# Mutating a nanobody against GrlR

The target is GrlR, a type III secretion system negative regulator from Maricaulaceae.

Target sequence: MNNGLYIASFRTPLDDAKGVIMIQDQKVMGGDSGMYYVGSVSGPDNDLQVKMVVTNHDPSRLSVFGEFDKFALTLTGKREGDSYVFQGRADAAPSMRFEAVLEKAAD

Starting nanobody, numbered sequentially along its chain: QVQLVESGGGLVQPGGSLRLSCVASGFTFGTSPFDFMGWFRQAPGKEREGLSRILLGGGSPTSYSDSVKGRFTISRDNAKNTVYLQMNSLKPEDTAVYYCARAQTVDDSIEAYKYWGQGTQVTVSS

Co-folded model of the target and the binder:
Amino acid sequence: MNNGLYIASFRTPLDDAKGVIMIQDQKVMGGDSGMYYVGSVSGPDNDLQVKMVVTNHDPSRLSVFGEFDKFALTLTGKREGDSYVFQGRADAAPSMRFEAVLEKAAD
Amino acid sequence: QVQLVESGGGLVQPGGSLRLSCVASGFTFGTSPFDFMGWFRQAPGKEREGLSRILLGGGSPTSYSDSVKGRFTISRDNAKNTVYLQMNSLKPEDTAVYYCARAQTVDDSIEAYKYWGQGTQVTVSS
């Protein structure tokens, strides 16, 4: 996955949101107004794997999964053009599908 | 209401080319980050097969089936609400009804496509 700053659009059946994500040397770090995320990406552009931990930094706000303060998110994805698409699940809410589209904002 | 209308099909000799168009109405391209358009085909007696898809916002297409990779090219013109399929080096086995379809999810299974055009016939014969 190419290094850079990305705008992430993501959702579950409960909610949608946007966040900012930096990818650098397979490390994933980012956040939004309520949550921050730290993890890693591995694999080729046609079979990407992401594992990350999402942590609440604002108790007045909810994640797209609802009222969880900290949870693991496991995603599979691929490159589609200049974008990346992902889907997966959180350990705290395994019945909810999560999906995301990442678009590069800066190098 | 969402409507998709395919055009550009017809009879062509093996090795020839066709360009299909899919004009969409009832929604605007590029307003949702989760909008995809895909091309599918169905030959008589066969299951409908996915050929390619394109994200309507952001980047270029990256997804092609092995049977069309290198011969077919998906593209879009968001100002015209239109998706294209350029088909080159056509073979008799490309004979089918071609459909465009819309999905509002990153899931690329055929079940994820909830809106379908009526199809356009492509016949490749000598």
């Amino acid at each position: 996955m190419n290094n850079g700053l990305y705008i992430a659009s993501f959702r579950t059946p409960l909610d949608d949101a946007k966040g900012v994500i930096m990818i650098q040397d397979q490390k994933v770090m980012g956040g939004d107004s309520g949550m921050y995320y730290v993890g890693s990406v591995s694999g080729p552009d046609n079979d990407l794997q992401v594992k990350m931990v999402v942590t609440n930094h604002d108790p007045s706000r909810l994640s797209v999964f609802g009222e969880f303060d900290k949870f693991a998110l496991t995603l599979t994805g691929k490159r589609e053009g200049d974008s990346y698409v992902f889907q997966g699940r959180a350990d705290a809410a395994p019945s909810m599908r999560f999906e995301a589209v990442l678009e590069k904002a800066a190098d | 209401q969402v409507q998709l209308v395919e055009s550009g099909g017809g009879l062509v000799q093996p090795g020839g080319s066709l360009r299909l168009s899919c004009v969409a109405s009832g929604f605007t391209f590029g307003t949702s980050p989760f909008d995809f358009m895909g091309w599918f085909r169905q030959a008589p007696g066969k299951e409908r097969e996915g050929l390619s898809r394109i994200l309507l916002g952001g980047g270029s297409p990256t997804s092609y089936s092995d049977s069309v990779k290198g011969r077919f090219t998906i593209s879009r013109d968001n100002a015209k609400n239109t998706v294209y399929l350029q088909m080159n080096s056509l073979k008799p086995e490309d004979t089918a009804v071609y459909y465009c379809a819309r999905a509002q999810t990153v899931d690329d299974s055929i079940e994820a496509y909830k809106y379908w055009g009526q199809g356009t016939q492509v016949t490749v014969s000598s």

All structures and effects on binding described here are computed predictions, and none is a laboratory measurement.

## CDR2 near target Glu80

With Arg53→Lys in CDR2, predicted affinity falls relative to the starting design. The binder's Arg53 forms a salt bridge with target Glu80 while lying near the like charge of target Lys78. Lysine keeps the charge, yet the mutant cannot be placed reliably, so arginine's reach or its broad guanidinium group may matter.

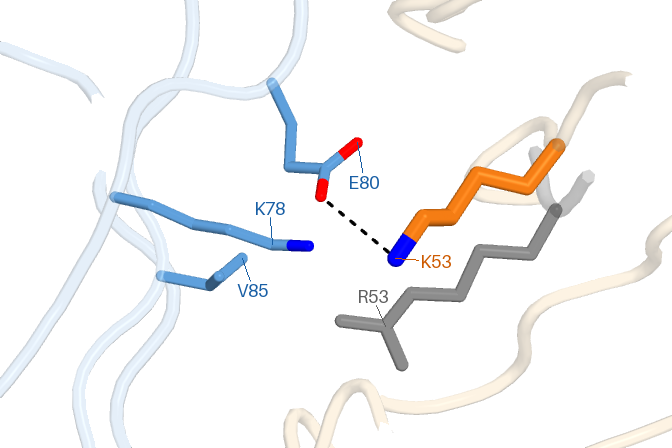
Arg53→Lys, with the old side chain in gray, the new one in orange, and target Lys78, Glu80 and Val85 in blue. These views use one predicted model apiece and draw its polar contacts as dashes; only those that persist from model to model count as bonds in the text.

## CDR3 and CDR1 around target Val85

Val106→Lys in CDR3 is predicted to weaken binding greatly. The valine rests against target Val85 and Glu99, and its backbone hydrogen-bonds to Glu99. Although lysine could in principle pair with that glutamate, no dependable binding geometry emerges. A long, charged side chain probably fits poorly here.

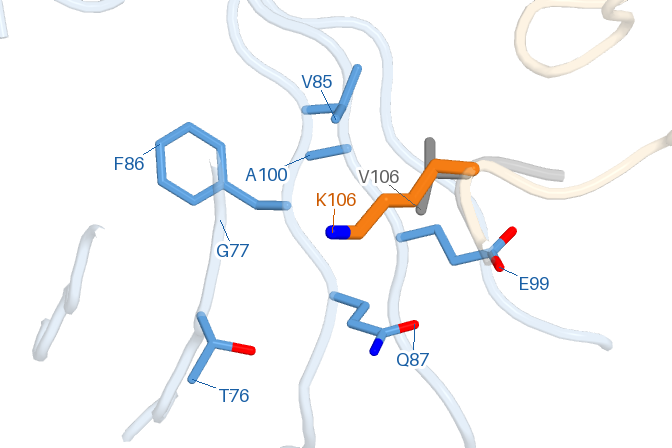
Val106→Lys among target Val85, Gln87, Glu99 and their neighbors.

The CDR1 mutant Phe36→Leu is far inferior by the score. Phe36 only grazes target Glu80 and Val85, yet the mutant's position on the target is uncertain. Such light contacts do not explain the loss; the ring may instead support the binder's own loops.

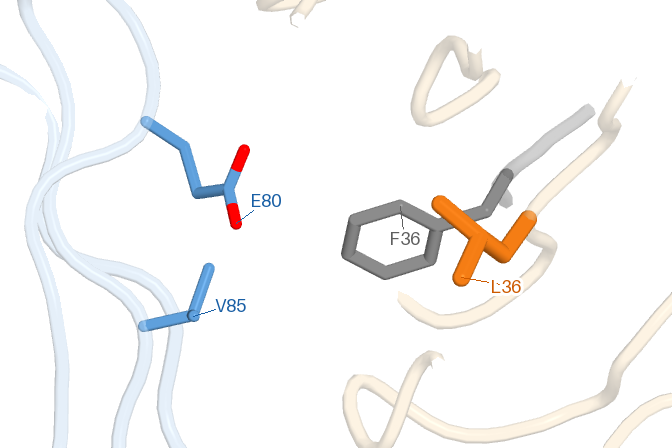
Phe36→Leu near target Glu80 and Val85.

Val106→Leu is predicted to destabilize the complex. Valine's fit against target Val85 and Glu99 gives way to an arrangement too uncertain to interpret. Leucine costs less than lysine, but hydrophobicity alone seems insufficient, and valine's compact, branched shape may count as well.

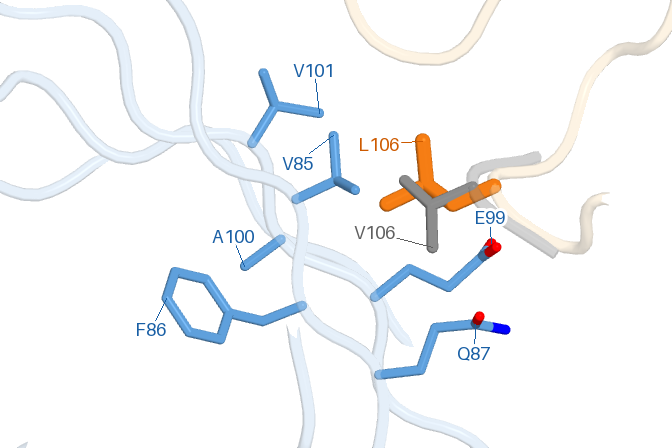
Val106→Leu facing target Val85, Gln87, Glu99 and Val101.

## CDR1 and CDR2 at target Ser9, Lys18 and Val101

Pro33→Tyr in CDR1 is predicted to strengthen binding and becomes the running best. Proline touches target Ser9; tyrosine keeps that contact and also reaches target Lys18, lying against it and forming a hydrogen bond. Elsewhere, binder Arg53 and Pro61 settle against target Glu80, and binder Leu55 against target Val101. Both the longer reach and the closer CDR2 fit may contribute.

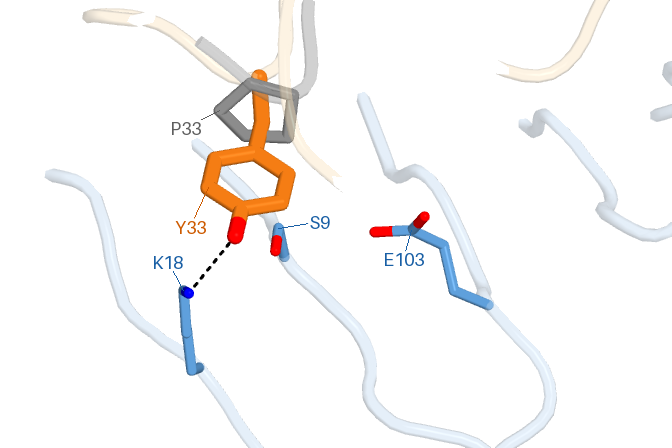
Pro33→Tyr with target Ser9, Lys18 and Glu103.

On this background, Leu55→Phe in CDR2 is inferior by the score. Either side chain contacts target Val101, so the ring adds no partner. Binder Pro61 loses its contact with target Glu80, while binder Arg53 is no longer close to target Lys78. The bulkier residue may displace the loop at a cost that outweighs any relief from repulsion.

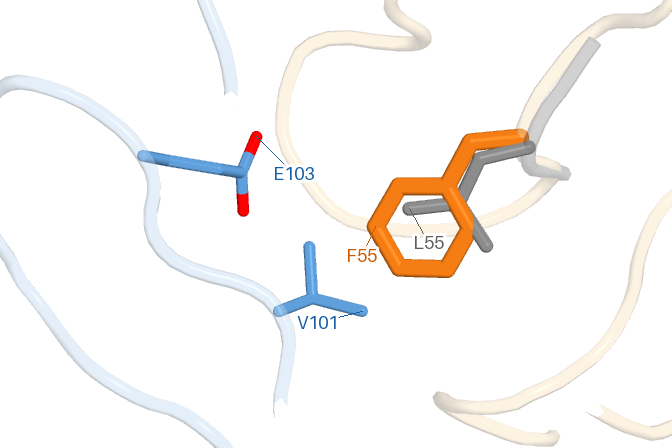
Leu55→Phe beside target Val101 and Glu103.

## The target surface from Lys78 to Gln87

Predicted affinity falls steeply for Phe36→Asn/Val106→Lys. The mutations replace the ring that skims target Glu80 and Val85 and the valine seated against target Val85 and Glu99, and no trustworthy complex results. Both positions are sensitive when mutated alone, so the loss cannot be assigned to just one.

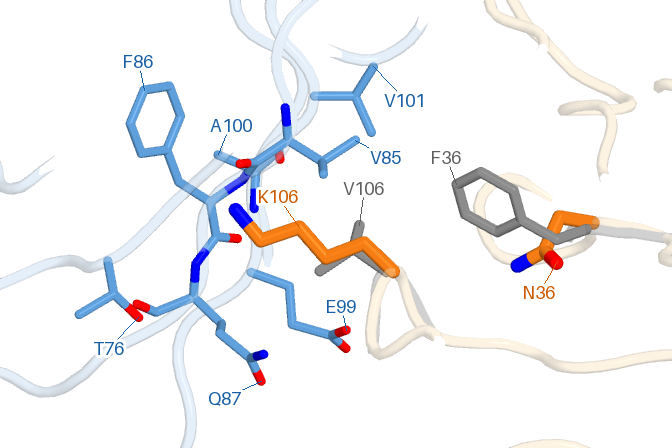
Phe36→Asn/Val106→Lys laid onto the earlier design's pose, near target Val85, Gln87 and Glu99.

Pro61→Gly in CDR2 is predicted to be advantageous and joins Tyr33 in the running best. Proline leans on target Glu80 and Ser83, whereas glycine hydrogen-bonds to Ser83 through its backbone. Binder Thr62 gains a backbone-to-backbone hydrogen bond with target Glu80, and binder Val106 now touches target Gln87. Removing the rigid ring plausibly lets the two backbones align.

There are trade-offs around target Glu80: binder Arg53 loses its packing there, binder Ser63 loses a hydrogen bond, and binder Asp108 brings a like charge close. Binder Leu55 also loses its packing against target Val101.

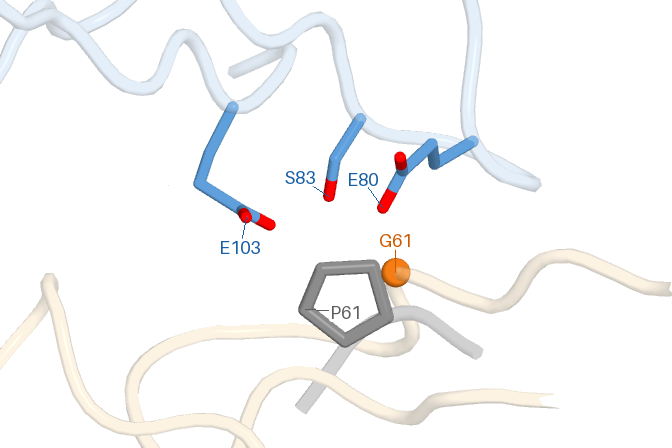
Pro61→Gly with target Glu80, Ser83 and Glu103.

Val106→Met is predicted to be severely damaging. Valine now nestles among target Val85, Gln87 and Glu99, while the methionine mutant has no well-defined placement. Like lysine and leucine, methionine is longer than valine and lacks its β-branch, which suggests a site with little spare room.

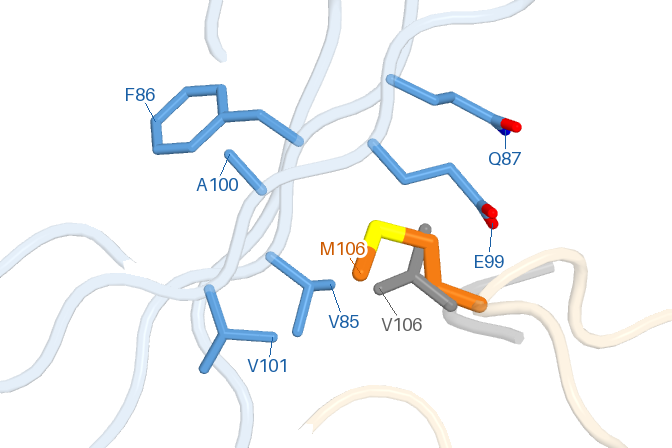
Val106→Met among target Val85, Gln87 and Glu99.

In CDR3, Asp108→Leu is predicted to weaken binding. Aspartate forms a salt bridge with target Lys78 despite the nearby negative charge of target Glu80. Leucine removes that repulsion and lies against Glu80, but gives up the bridge. Binder Thr62 loses its backbone bond to Glu80, binder Ser63 trades packing for a hydrogen bond there, and binder Phe34 loses contact with target Ser9. The aspartate seems worth its awkward neighbor.

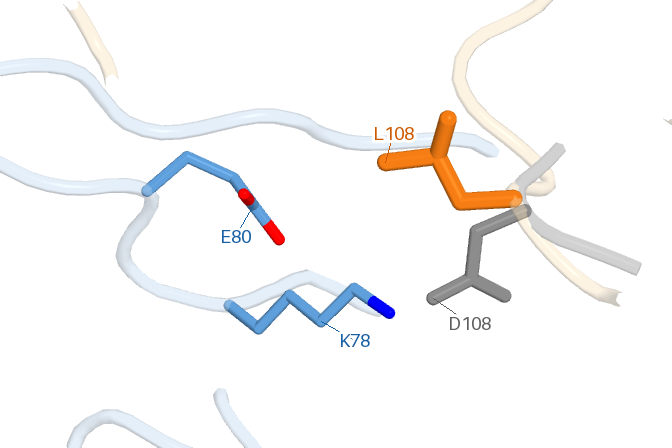
Asp108→Leu near target Lys78 and Glu80.

## CDR2 along target Gly81, CDR3 near target Arg97

Thr62→Asn/Asp107→Thr is predicted to be tolerated, with essentially no change, and is not carried forward. Binder residue 62 keeps its backbone bonds to target Glu80 and Gly81, which need no particular side chain. Binder Asp107, in this model only brushing target Gln87 and Glu99, becomes a threonine hydrogen-bonded to target Gln87 and Arg97. Binder Asp108 gains packing against target Lys78, while binder Val106 loses it against Gln87, so gains and losses may cancel.

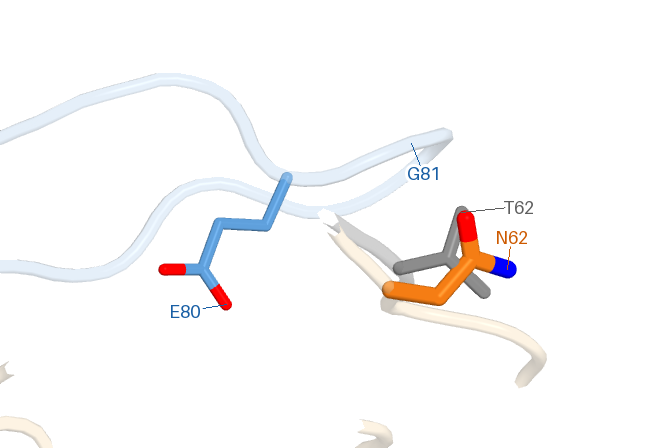
Thr62→Asn alongside target Glu80 and Gly81.

The CDR2 mutant Leu55→Gln/Thr62→Phe is superior by the score, and both mutations enter the running best. Leu55 has only marginal contact with target Ser83, Val101 and Glu103, whereas glutamine hydrogen-bonds to target Glu80 and Ser83. Phe62 retains the backbone pairing and adds packing against target Gly81. An amide suits these polar partners, and glycine leaves room for a ring, but neither mutation is tested alone.

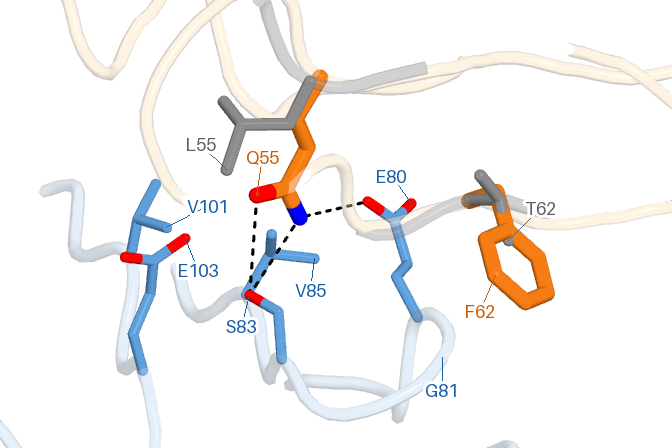
Leu55→Gln/Thr62→Phe with target Glu80, Gly81, Ser83 and nearby residues.

## CDR1 at target Ser9 to Arg11, CDR2 at target Glu80

Phe34→Tyr/Asp107→Trp is predicted to destabilize the complex greatly. In CDR1, Phe34 spans target Ser9, Phe10, Arg11, Glu99, Ala100 and Val101. Tyrosine adds hydrogen bonds to the backbone of Ser9 and Phe10 but loses Ala100. Binder Asp107 forms a salt bridge with target Arg97 in the running best; tryptophan instead covers target Gln87, Gly88, Arg97 and Glu99.

Binder Gln55 also loses its hydrogen bonds, and binder Val106 its contact with target Gln87. The added bulk may shift the whole interface, with either mutation or both responsible.

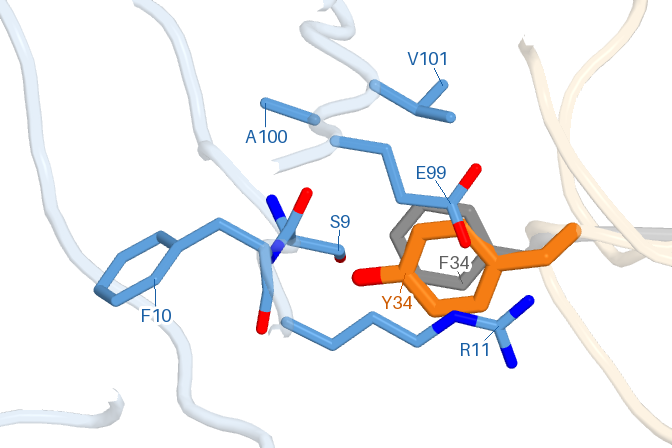
Phe34→Tyr against target Ser9 to Arg11 and Glu99 to Val101.

When Arg53→Lys is made in the present running best, predicted affinity falls sharply. Lysine keeps the salt bridge to target Glu80 and presses against it, but binder Gln55 loses its hydrogen bonds to target Glu80 and Ser83. Bonding to target Glu103 passes from binder Gly59 to Ser60. Arginine appears to hold CDR2 in a geometry that charge alone does not secure.

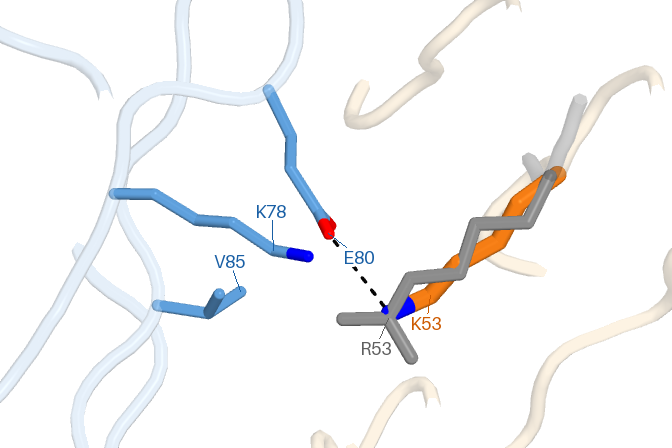
Arg53→Lys with target Lys78, Glu80 and Val85.

Phe34→Gln is far inferior by the score. It replaces the ring that spans target Ser9 to Arg11 and Glu99 to Val101, and the binder can no longer be positioned with confidence. A flexible, polar amide probably cannot reproduce that broad, flat contact.

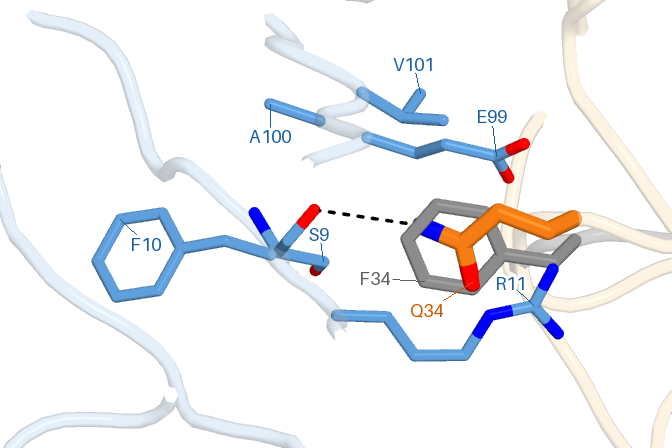
Phe34→Gln facing target Ser9 to Arg11 and Glu99 to Val101.

Phe34→Ile/Phe62→Tyr is predicted to weaken binding drastically. Of Phe34's target partners, isoleucine retains only Arg11 and Glu99. Binder Tyr62 preserves the contacts with target Glu80 and Gly81, while binder Gln55 loses its bond to Glu80. The shrunken contact at position 34 is the likelier cause, though this pair does not isolate it.

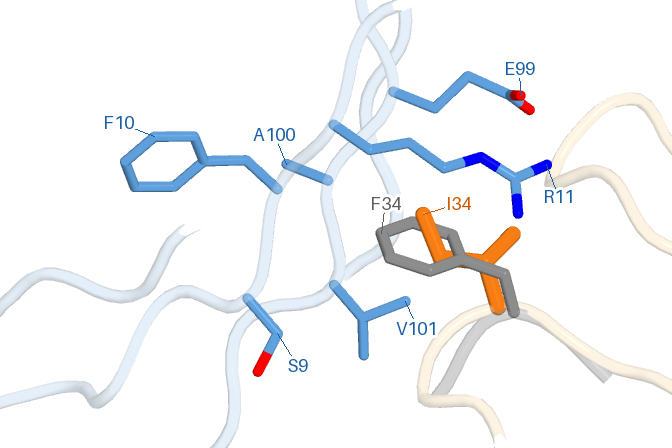
Phe34→Ile near target Ser9, Arg11, Glu99 and Val101.

## CDR2 and CDR3 at the target's charged residues

Arg53→Ser/Gly58→Ser is predicted to be highly damaging. The salt bridge from Arg53 to target Glu80 disappears, and neither serine makes a lasting target contact; Gly58 itself only skirts target Glu103. Like-charge encounters at binder positions 53 and 108 also vanish, apparently without compensating. Losing arginine is a plausible cause, although replacing the flexible glycine may contribute.

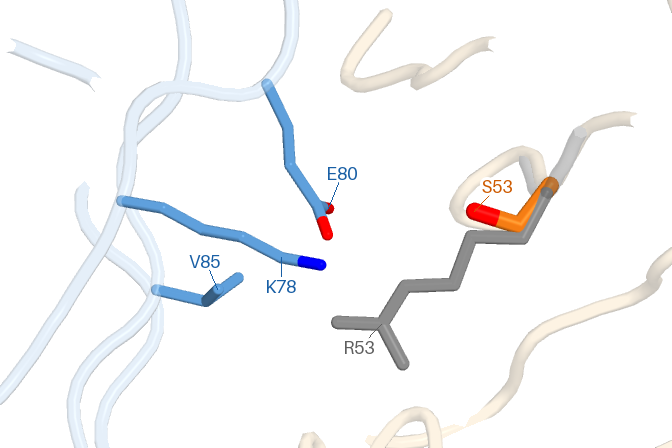
Arg53→Ser near target Lys78, Glu80 and Val85.

For Gly61→Ile/Asp107→Phe, predicted affinity falls by a wide margin. In the running best, Gly61 lightly touches target Glu80 and Ser83, and Asp107 pairs with target Arg97. The mutant's placement is too doubtful to read contacts from. Isoleucine may hinder the neighboring backbone pairing and phenylalanine cannot form a salt bridge, but their effects are not separable.

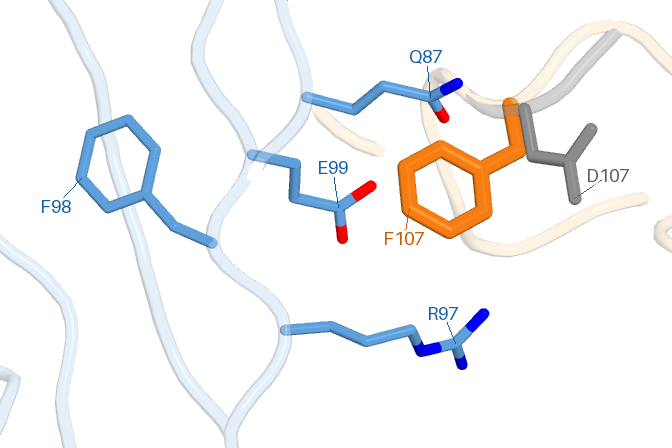
Asp107→Phe with target Gln87, Arg97, Phe98 and Glu99.

## The whole interface

The overall best design carries Pro33→Tyr/Leu55→Gln/Pro61→Gly/Thr62→Phe. It is far superior to the start by the score, and its interface is predicted with confidence.

Final sequence: QVQLVESGGGLVQPGGSLRLSCVASGFTFGTSYFDFMGWFRQAPGKEREGLSRIQLGGGSGFSYSDSVKGRFTISRDNAKNTVYLQMNSLKPEDTAVYYCARAQTVDDSIEAYKYWGQGTQVTVSS

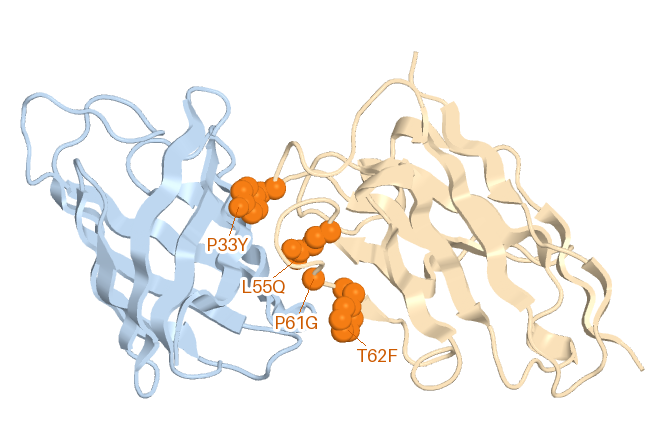
The final complex, with the target in pale blue, the binder in pale orange and the side chains that differ from the start as orange spheres.

Against GrlR, the predictions favor closely fitted hydrophobic residues amid polar contacts. Binder position 34 is best served by phenylalanine across target Ser9 to Arg11 and Glu99 to Val101, and position 106 by a compact valine at target Val85, Gln87 and Glu99. Tyrosine at binder position 33 extends the interface to target Lys18.

In CDR2, they favor Arg53 paired with target Glu80, and a flexible Gly61 beside the backbone pairing with target Glu80 and Gly81. Polar Gln55 and aromatic Phe62 are favored as a pair. In CDR3, Asp108 and Asp107 meet target Lys78 and Arg97 respectively, although threonine at 107 is tolerated alongside Asn62. Hydrogen bonds from binder Gly59, Gln104 and Thr105 to target Glu103, Arg11 and Glu99 complete the modelled interface, but are untested by mutation.

The predictions disfavor longer side chains at binder position 106, replacement of Phe34, phenylalanine at 55 and leucine at 108. Large aromatics at 107 fare badly too, though only in double mutants. They also argue against treating lysine as a substitute for Arg53, or treating Phe36 as expendable because it makes so little contact with the target.